# Fitting a nanobody to a helical antitoxin surface

A protein surface that mixes aromatic rings, small hydrophobic side chains and acidic groups poses an awkward chemical problem. A binder has to cover the greasy parts closely without stripping water from charges for which it offers no partner. The site here, a mostly helical face of an addiction module antidote protein from Gammaproteobacteria, had just that mixture.

The target sequence: MTKVNAKRVNEITGDYEAWLISHLKNKKAALAHLQVALDEYQQDGDREAFMLSLRHVAIAQGGIAHLANETHLNRENLYRLLSGKGNPTLETLTTILRGMGMRIKLAVA

The starting binder, a 121-residue nanobody: DVQLVESGGGLVQAGGSLRLSCAASGFTFSAALLYWGRQAPGKGREWVSFISGGHDDSAYASSVKGRFTISRDNAKNTLYLQMNNLKPEDTALYYCAKAKVTGGPSGITSWGQGTQVTVSS

The predicted pose of the binder on its target:
């Protein structure tokens, strides 16, 4: 193994967000991630963290601009919503999820 | 409340192995993002390994990759760290932690008190 390979491995394993986005390119992983993020939101009310989870999936699954085109949502508004500061309506949230190929289902707690 | 209790630490010679356990309660274990971290004397805390909820995908710090293996047993609500080919620089207080899935190491919300691992030459 060369020094270059060791440095690249260090850089990759130290960057959680980069790892996460690569991991979320798998659609099964993306669904599980959003399920956990939604469960966490229901426990602690942290909307910013949940919106950030949507941002990470949107980036991994083709990009935010692509999602805006698929959903016919205003691109600037979608970027703002997915910055973690947004508070979407139920209609907007369901539109985003459908653009990702997902829908909301309820389960007994 | 969330509880995380580590065990399995001890004194071991370089090249040896240890298996750490973390008993967990107070949250949905199988869905959680879980970490092993460590803190060596006089140094800051560093992450060692994590395992994602739902799929058990894992990642490792470069210093331990290939030597350490993270796993979980959802039936026992127990997280494990198998440590092989231990080196003196692995000497540290090892702790498990729970984090929000968006934050990784910076999103830790709960951690245990830790278990000491000491690797002698």

Residues are numbered sequentially along each chain, not by an antibody convention. All structures and binding outcomes below were predicted by computer, not measured. Each variant was built on and compared with the parent sequence, meaning the best design up to that point.

## L33->V

In the binder's first loop, CDR1, L33 rested against the target's Y16. The prediction suggested that L33->V left affinity about where it was, and the swap was not kept. The shorter valine only grazed Y16 and the binder shifted, so a full leucine contact seemed dispensable.

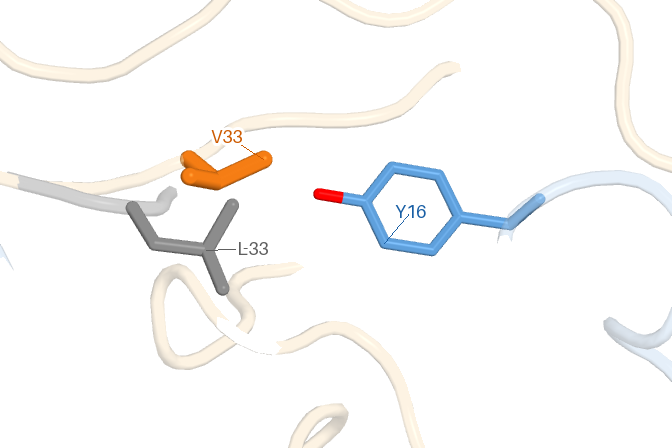
L33->V beside the target's Y16, with the old side chain in gray, the new one in orange and target residues in blue. Dashes in these pictures mark polar contacts in a single prediction; some don't hold up in repeat predictions, and the text doesn't count them.

## V101->H

V101, in CDR3, nestled against the target's H33, V36 and A37, while its backbone hydrogen-bonded to Y16 and E40. Relative to the parent sequence, predicted binding deteriorated with V101->H. The variant could not be placed reliably on the target. A larger, more polar ring probably fitted poorly where valine had sat so close to the helix.

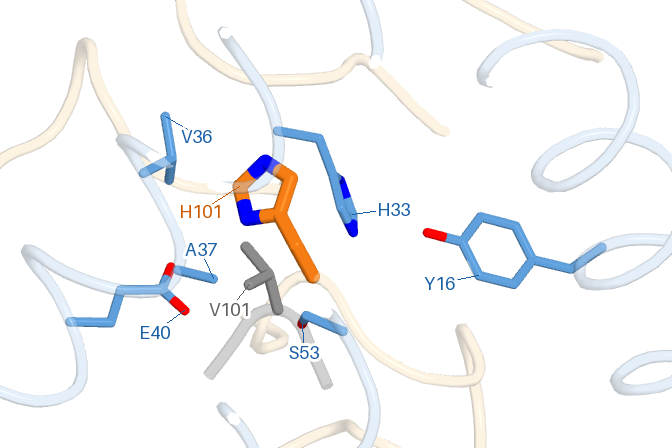
V101->H among the target's Y16, H33, V36, A37, E40 and S53.

## H55->F + T109->D

H55, in CDR2, touched the target's K28 and A29 and hydrogen-bonded to the K28 backbone. T109, in CDR3, had no steady contact. Binding-wise, the double variant was predicted to be impaired. Its binding geometry was uncertain, so the contacts offered no explanation, and neither swap could be blamed alone.

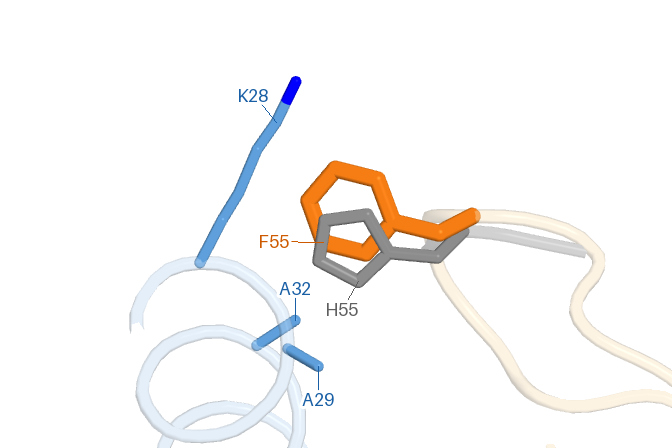
H55->F near the target's K28, A29 and A32, with the variant laid onto the earlier design's pose.

## K100->W + V101->H

The binder's K100 lay against the target's E40 and formed salt bridges with D44 and D46. Next door, V101 sat against the target's H33, V36 and A37. With K100->W + V101->H, the modelled variant looked like a worse binder than the parent sequence, and no dependable pose emerged. V101->H had already been unfavorable alone, which left the separate cost of removing the lysine's charge unclear.

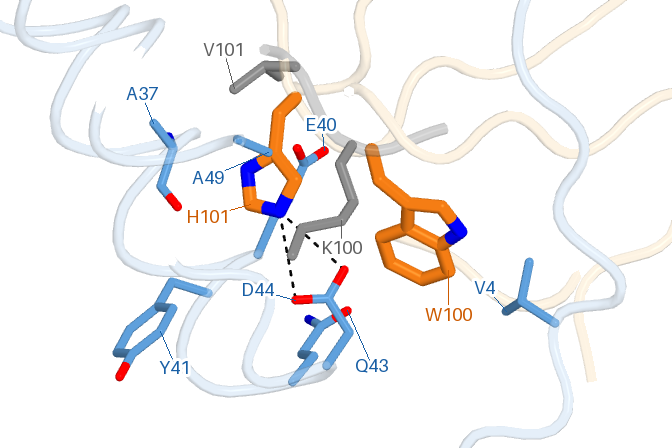
K100->W + V101->H with target residues including A37, E40, Y41, D44 and A49.

## A31->Y + H55->F

A31, in CDR1, only brushed the target's V36, while the binder's H55 lay by the target's K28 and A29. The computed verdict on this pair was stabilizing for binding, and the variant became the parent sequence.

Y31 now pressed against V36, and F55 traded the histidine's contacts for the target's H23. Better burial of nonpolar surface may have outweighed the lost hydrogen bond, though the credit could not be divided between the swaps.

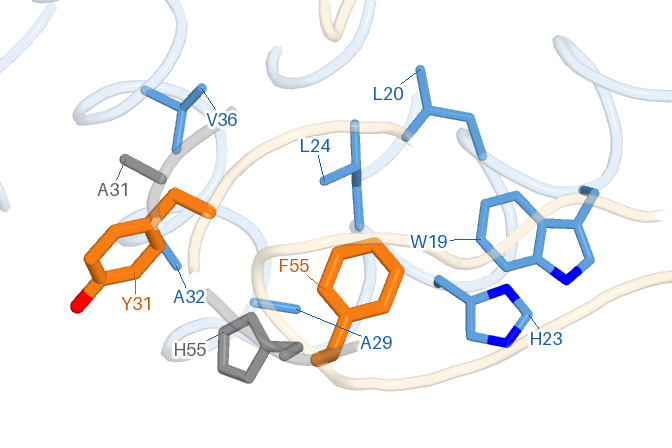
A31->Y + H55->F with the target's W19, L20, H23, L24, A29, A32 and V36.

## K100->N

In the new parent sequence, K100 still formed salt bridges with the target's D44 and D46. It would seem from the prediction that K100->N left affinity lower. No reliable geometry came with that result, but asparagine is short and neutral, so it probably could not replace lysine's attraction to the acidic patch.

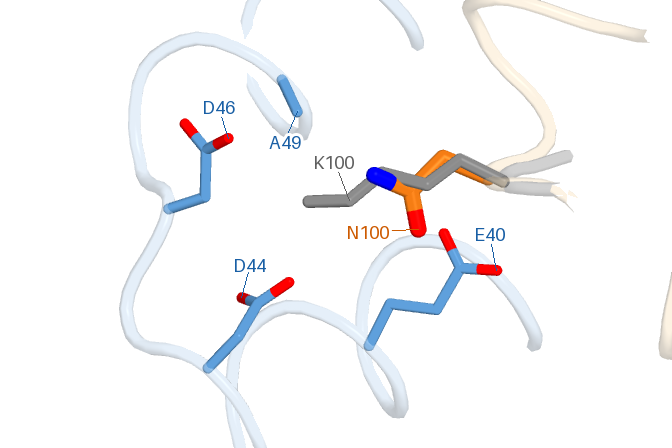
K100->N near the target's E40, D44, D46 and A49.

## G104->E

G104, in CDR3, made only glancing contact with the target's Y16. Compared with the parent sequence, modelled binding deteriorated with G104->E, and the binder's placement became uncertain. Glycine fits tight spaces and permits unusual backbone angles, and the loop may have relied on either property.

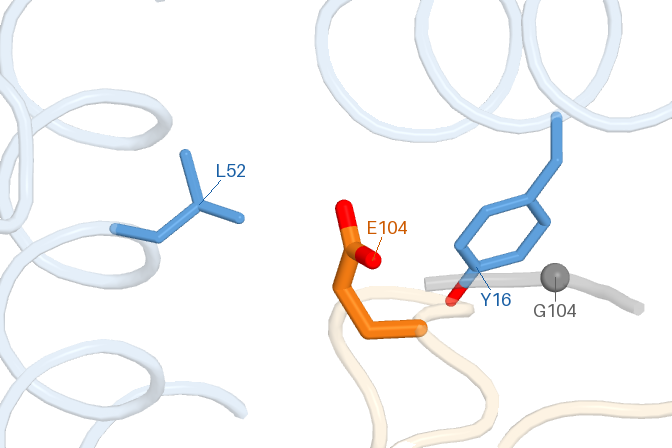
G104->E near the target's Y16 and L52, with the variant laid onto the earlier design's pose.

## L33->D + A59->Y

The binder's L33 leaned on the target's Y16, and A59, in CDR2, just reached the target's W19. In terms of predicted binding, the L33->D + A59->Y variant was severely impaired, with no trustworthy pose to inspect. Burying a carboxylate against Y16 would plausibly be costly, but the added bulk at position 59 could also have contributed.

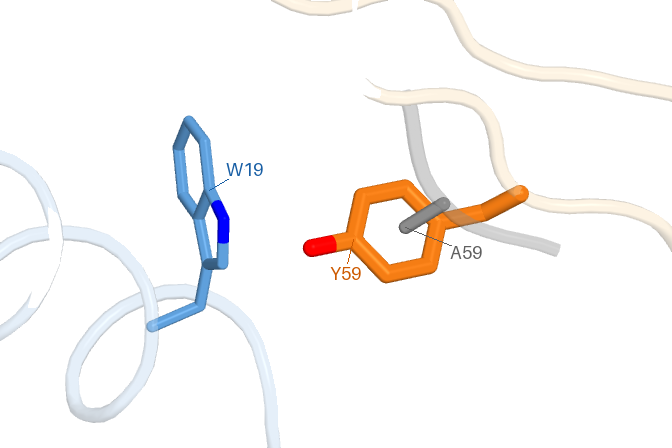
The A59->Y half of the pair beside the target's W19.

## Y35->Q + A59->D

Both binder residues were lightly engaged, Y35 with the target's Y16 and A59 with its W19. After Y35->Q + A59->D, the variant looked neither better nor worse in the prediction, and the parent sequence stayed as it was.

Q35 had no steady contact, D59 settled against W19, and the binder's F55 picked up the target's K28. These small changes may have cancelled out or simply mattered little.

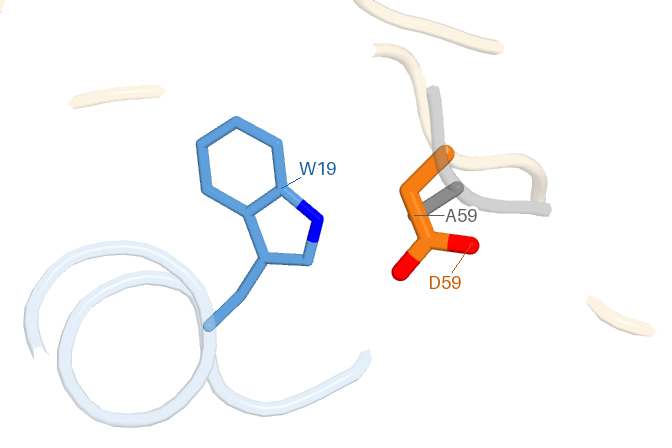
The A59->D half of the pair beside the target's W19.

## Y31->N

The binder's Y31, carried forward together with F55, lay against the target's V36. The predicted verdict on Y31->N was strongly stabilizing for binding, making this the new parent sequence.

N31 kept the V36 contact, while the binder shifted and F55 reached the target's L20. The smaller side chain may have let the nanobody seat itself better, with the benefit appearing in another loop. Belonging to a successful pair had not made tyrosine the best choice for its position.

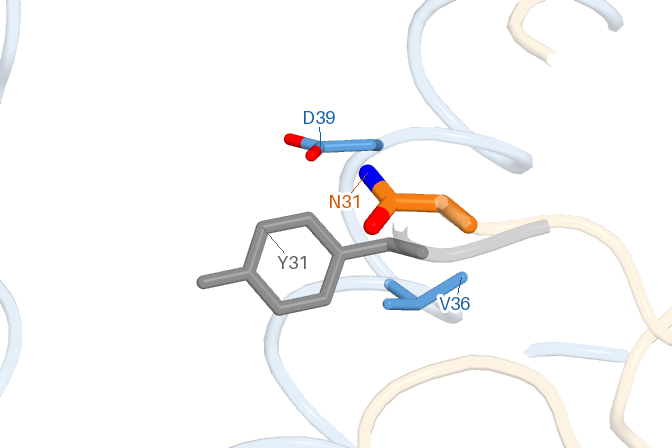
Y31->N beside the target's V36 and D39.

## T102->H

T102, in CDR3, touched the target's L52 and S53. It appeared that T102->H left computed affinity higher, and the swap joined the parent sequence.

H102 kept L52 and contacted A49 in place of S53. Nearby, packing against the target's E40 passed from the binder's V101 to K100. The flat imidazole ring may have covered this stretch of helix better than threonine had, while slightly adjusting the loop.

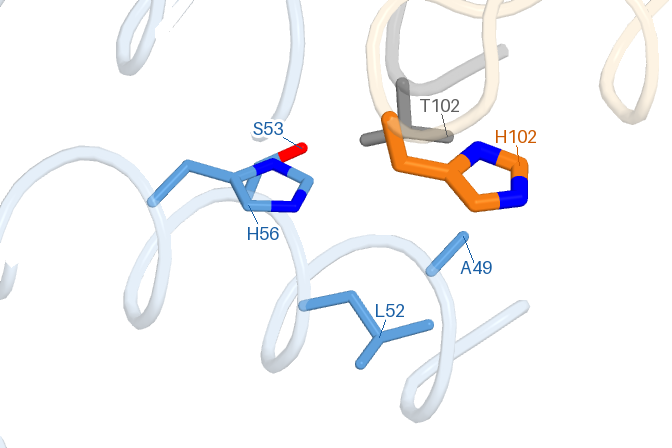
T102->H with the target's A49, L52, S53 and H56.

## S58->Y

S58, in CDR2, scarcely touched the target's W19. Relative to the parent sequence, predicted binding deteriorated sharply with S58->Y. Tyrosine made no more contact with W19 than serine had, although the binder moved. The local contacts did not explain so large a loss.

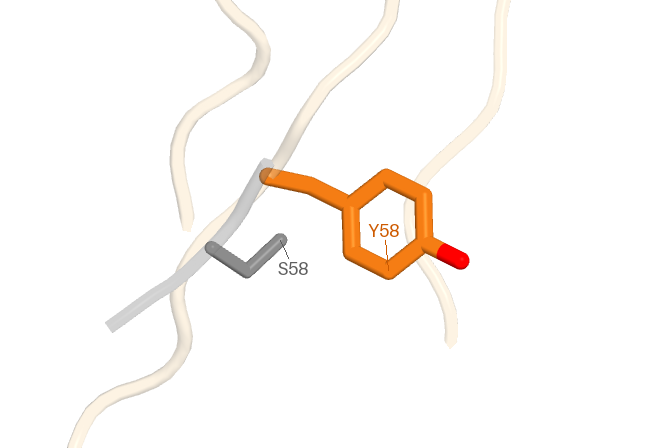
S58->Y, with no target residue close enough to be drawn.

## G104->I

The binder's G104 still sat at the fringe of the target's Y16. Binding-wise, the G104->I variant was modelled as impaired.

I104 met the target's I12 and made backbone hydrogen bonds with T13, but the binder shifted as well. As with glutamate, replacing glycine may have disturbed the loop's fit, here by more than the new contacts could repay.

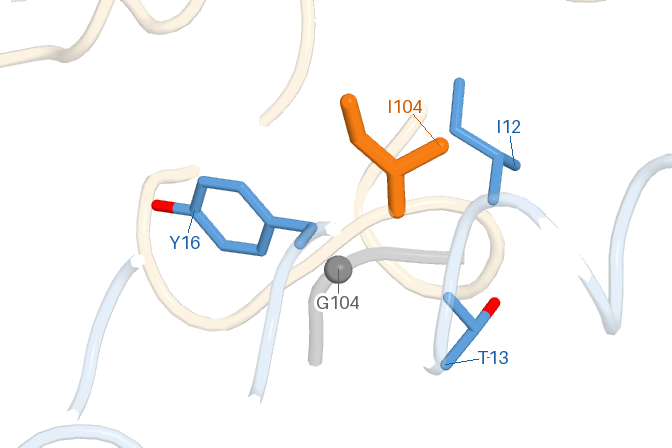
G104->I with the target's I12, T13 and Y16.

## F55->I + A59->Y

By now the binder's F55 was surrounded by the target's W19, L20, H23, L24, A29 and H33, and A59 rested on W19. The F55->I + A59->Y variant looked like a worse binder than the parent sequence in the model.

In a shifted pose, I55 touched the target's H23, N26, K28 and A29, and Y59 stayed on W19. The binder's S52 and P105 gained contacts with the target's H23 and Y16, respectively. Losing the phenyl ring's broad packing was a plausible cause, though neither swap was tested alone.

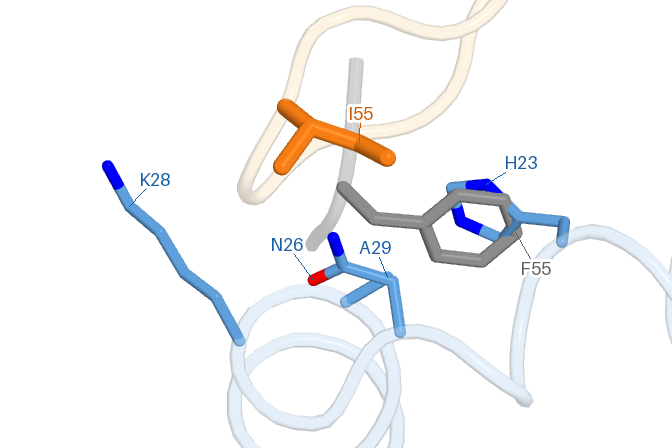
F55->I with the target's H23, N26, K28 and A29, with the old binder laid onto the new pose.

## F50->Y

F50, in CDR2, lay against the target's aromatic Y16 and W19. The computed verdict on F50->Y was strongly destabilizing for binding.

Y50 kept both partners, but the binder moved. Its F55 lost the target's L20 and L24, and its A59 lost W19, although P105 gained Y16. Making room for the extra hydroxyl may have pulled the neighboring hydrophobic contacts apart.

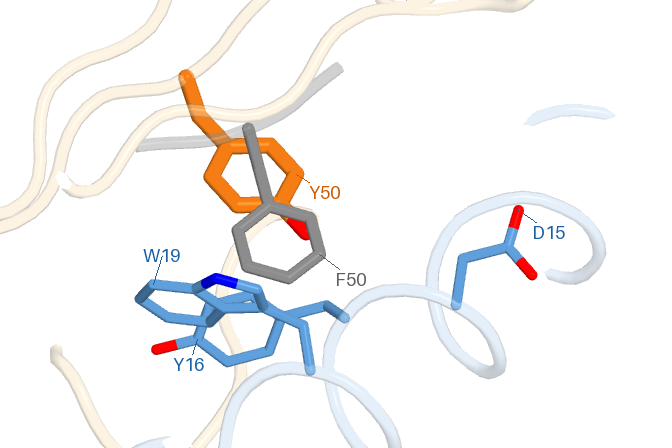
F50->Y with the target's D15, Y16 and W19.

## G54->V + S58->V

In CDR2, G54 skimmed the target's A32 and V36, and S58 hardly reached its W19. The prediction suggested that G54->V + S58->V left affinity higher, and both swaps were carried forward.

V54 fitted against the target's A32, H33 and V36, whereas V58 remained peripheral. The pose shifted, and the binder's D57 stopped packing against the target's H23. Filling the space beside the helix with V54 seemed the likelier source of the gain, but no variant isolated it.

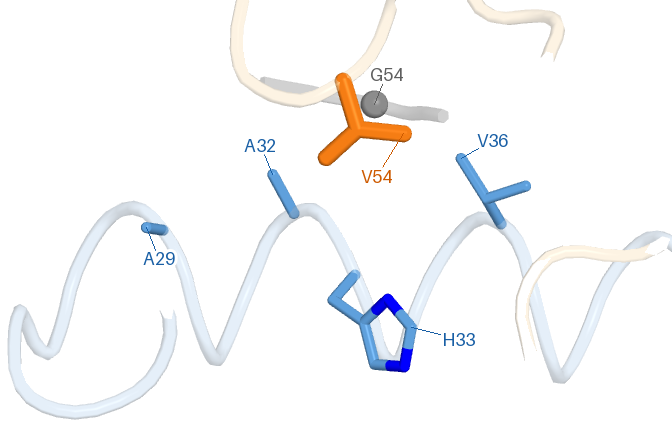
G54->V with the target's A29, A32, H33 and V36.

## G104->K

The binder's G104 again had only a faint contact with the target's Y16. Against the parent sequence, expected binding deteriorated greatly with G104->K.

K104 reached the target's L52 in a shifted pose. The binder's Y35 and W47 gained the target's I12 and D15, respectively, while F55 lost the target's H33. Acidic, hydrophobic and basic replacements had now all fared worse, pointing to a need for glycine's size or flexibility.

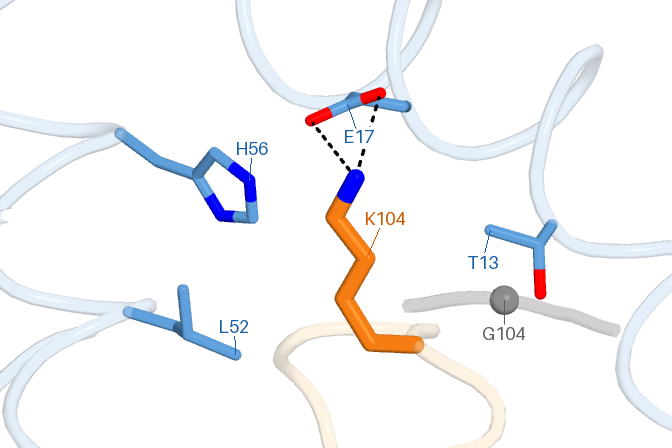
G104->K with the target's T13, E17, L52 and H56, with the old binder laid onto the new pose.

## The best design

The top-ranked sequence: DVQLVESGGGLVQAGGSLRLSCAASGFTFSNALLYWGRQAPGKGREWVSFISGVFDDVAYASSVKGRFTISRDNAKNTLYLQMNNLKPEDTALYYCAKAKVHGGPSGITSWGQGTQVTVSS

It differed from the start by A31->N + G54->V + H55->F + S58->V + T102->H. It was predicted to bind far better than the starting nanobody, with a confidently modelled interface.

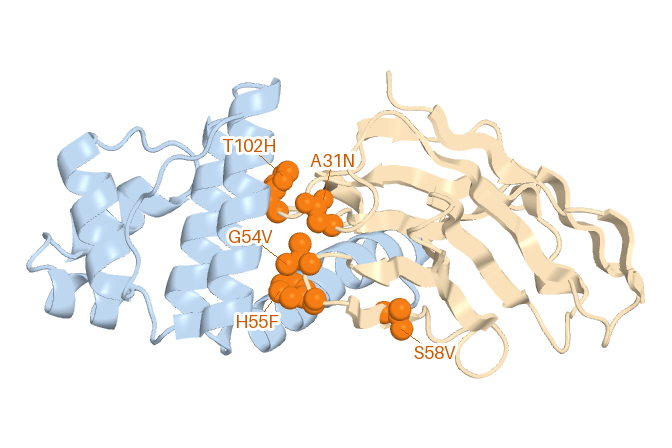
The final complex, with the target in pale blue, the binder in pale orange and the side chains that differ from the start as orange spheres.

## What this target wants from a binder

The predictions favored close hydrophobic packing from CDR2. That meant phenylalanine at binder position 50 against the target's Y16 and W19, another at 55 among W19, L20, H23, L24, A29 and H33, and valine at 54 against A32, H33 and V36. The evidence for 54 and 55 came from paired swaps. Alongside them, the binder's D57 hydrogen-bonded to the target's H23.

In CDR3, they favored a positive lysine at 100 for the target's D44 and D46, and a compact valine at 101 with its backbone bonded to the target's Y16 and E40. Histidine suited position 102, beside the target's A49 and L52, and glycine suited 104. In CDR1, asparagine at 31 did much better than tyrosine next to the target's V36, while 33 accepted leucine or valine.

The predictions argued against tyrosine at 50 or 58, histidine at 101, removing the charge at 100, and every side chain tried at 104. Aspartate at 33 and tyrosine at 59 remained suspect, having appeared only in unfavorable pairs. A new contact was no guarantee of better predicted binding, especially when the binder shifted and loosened the packing around F55.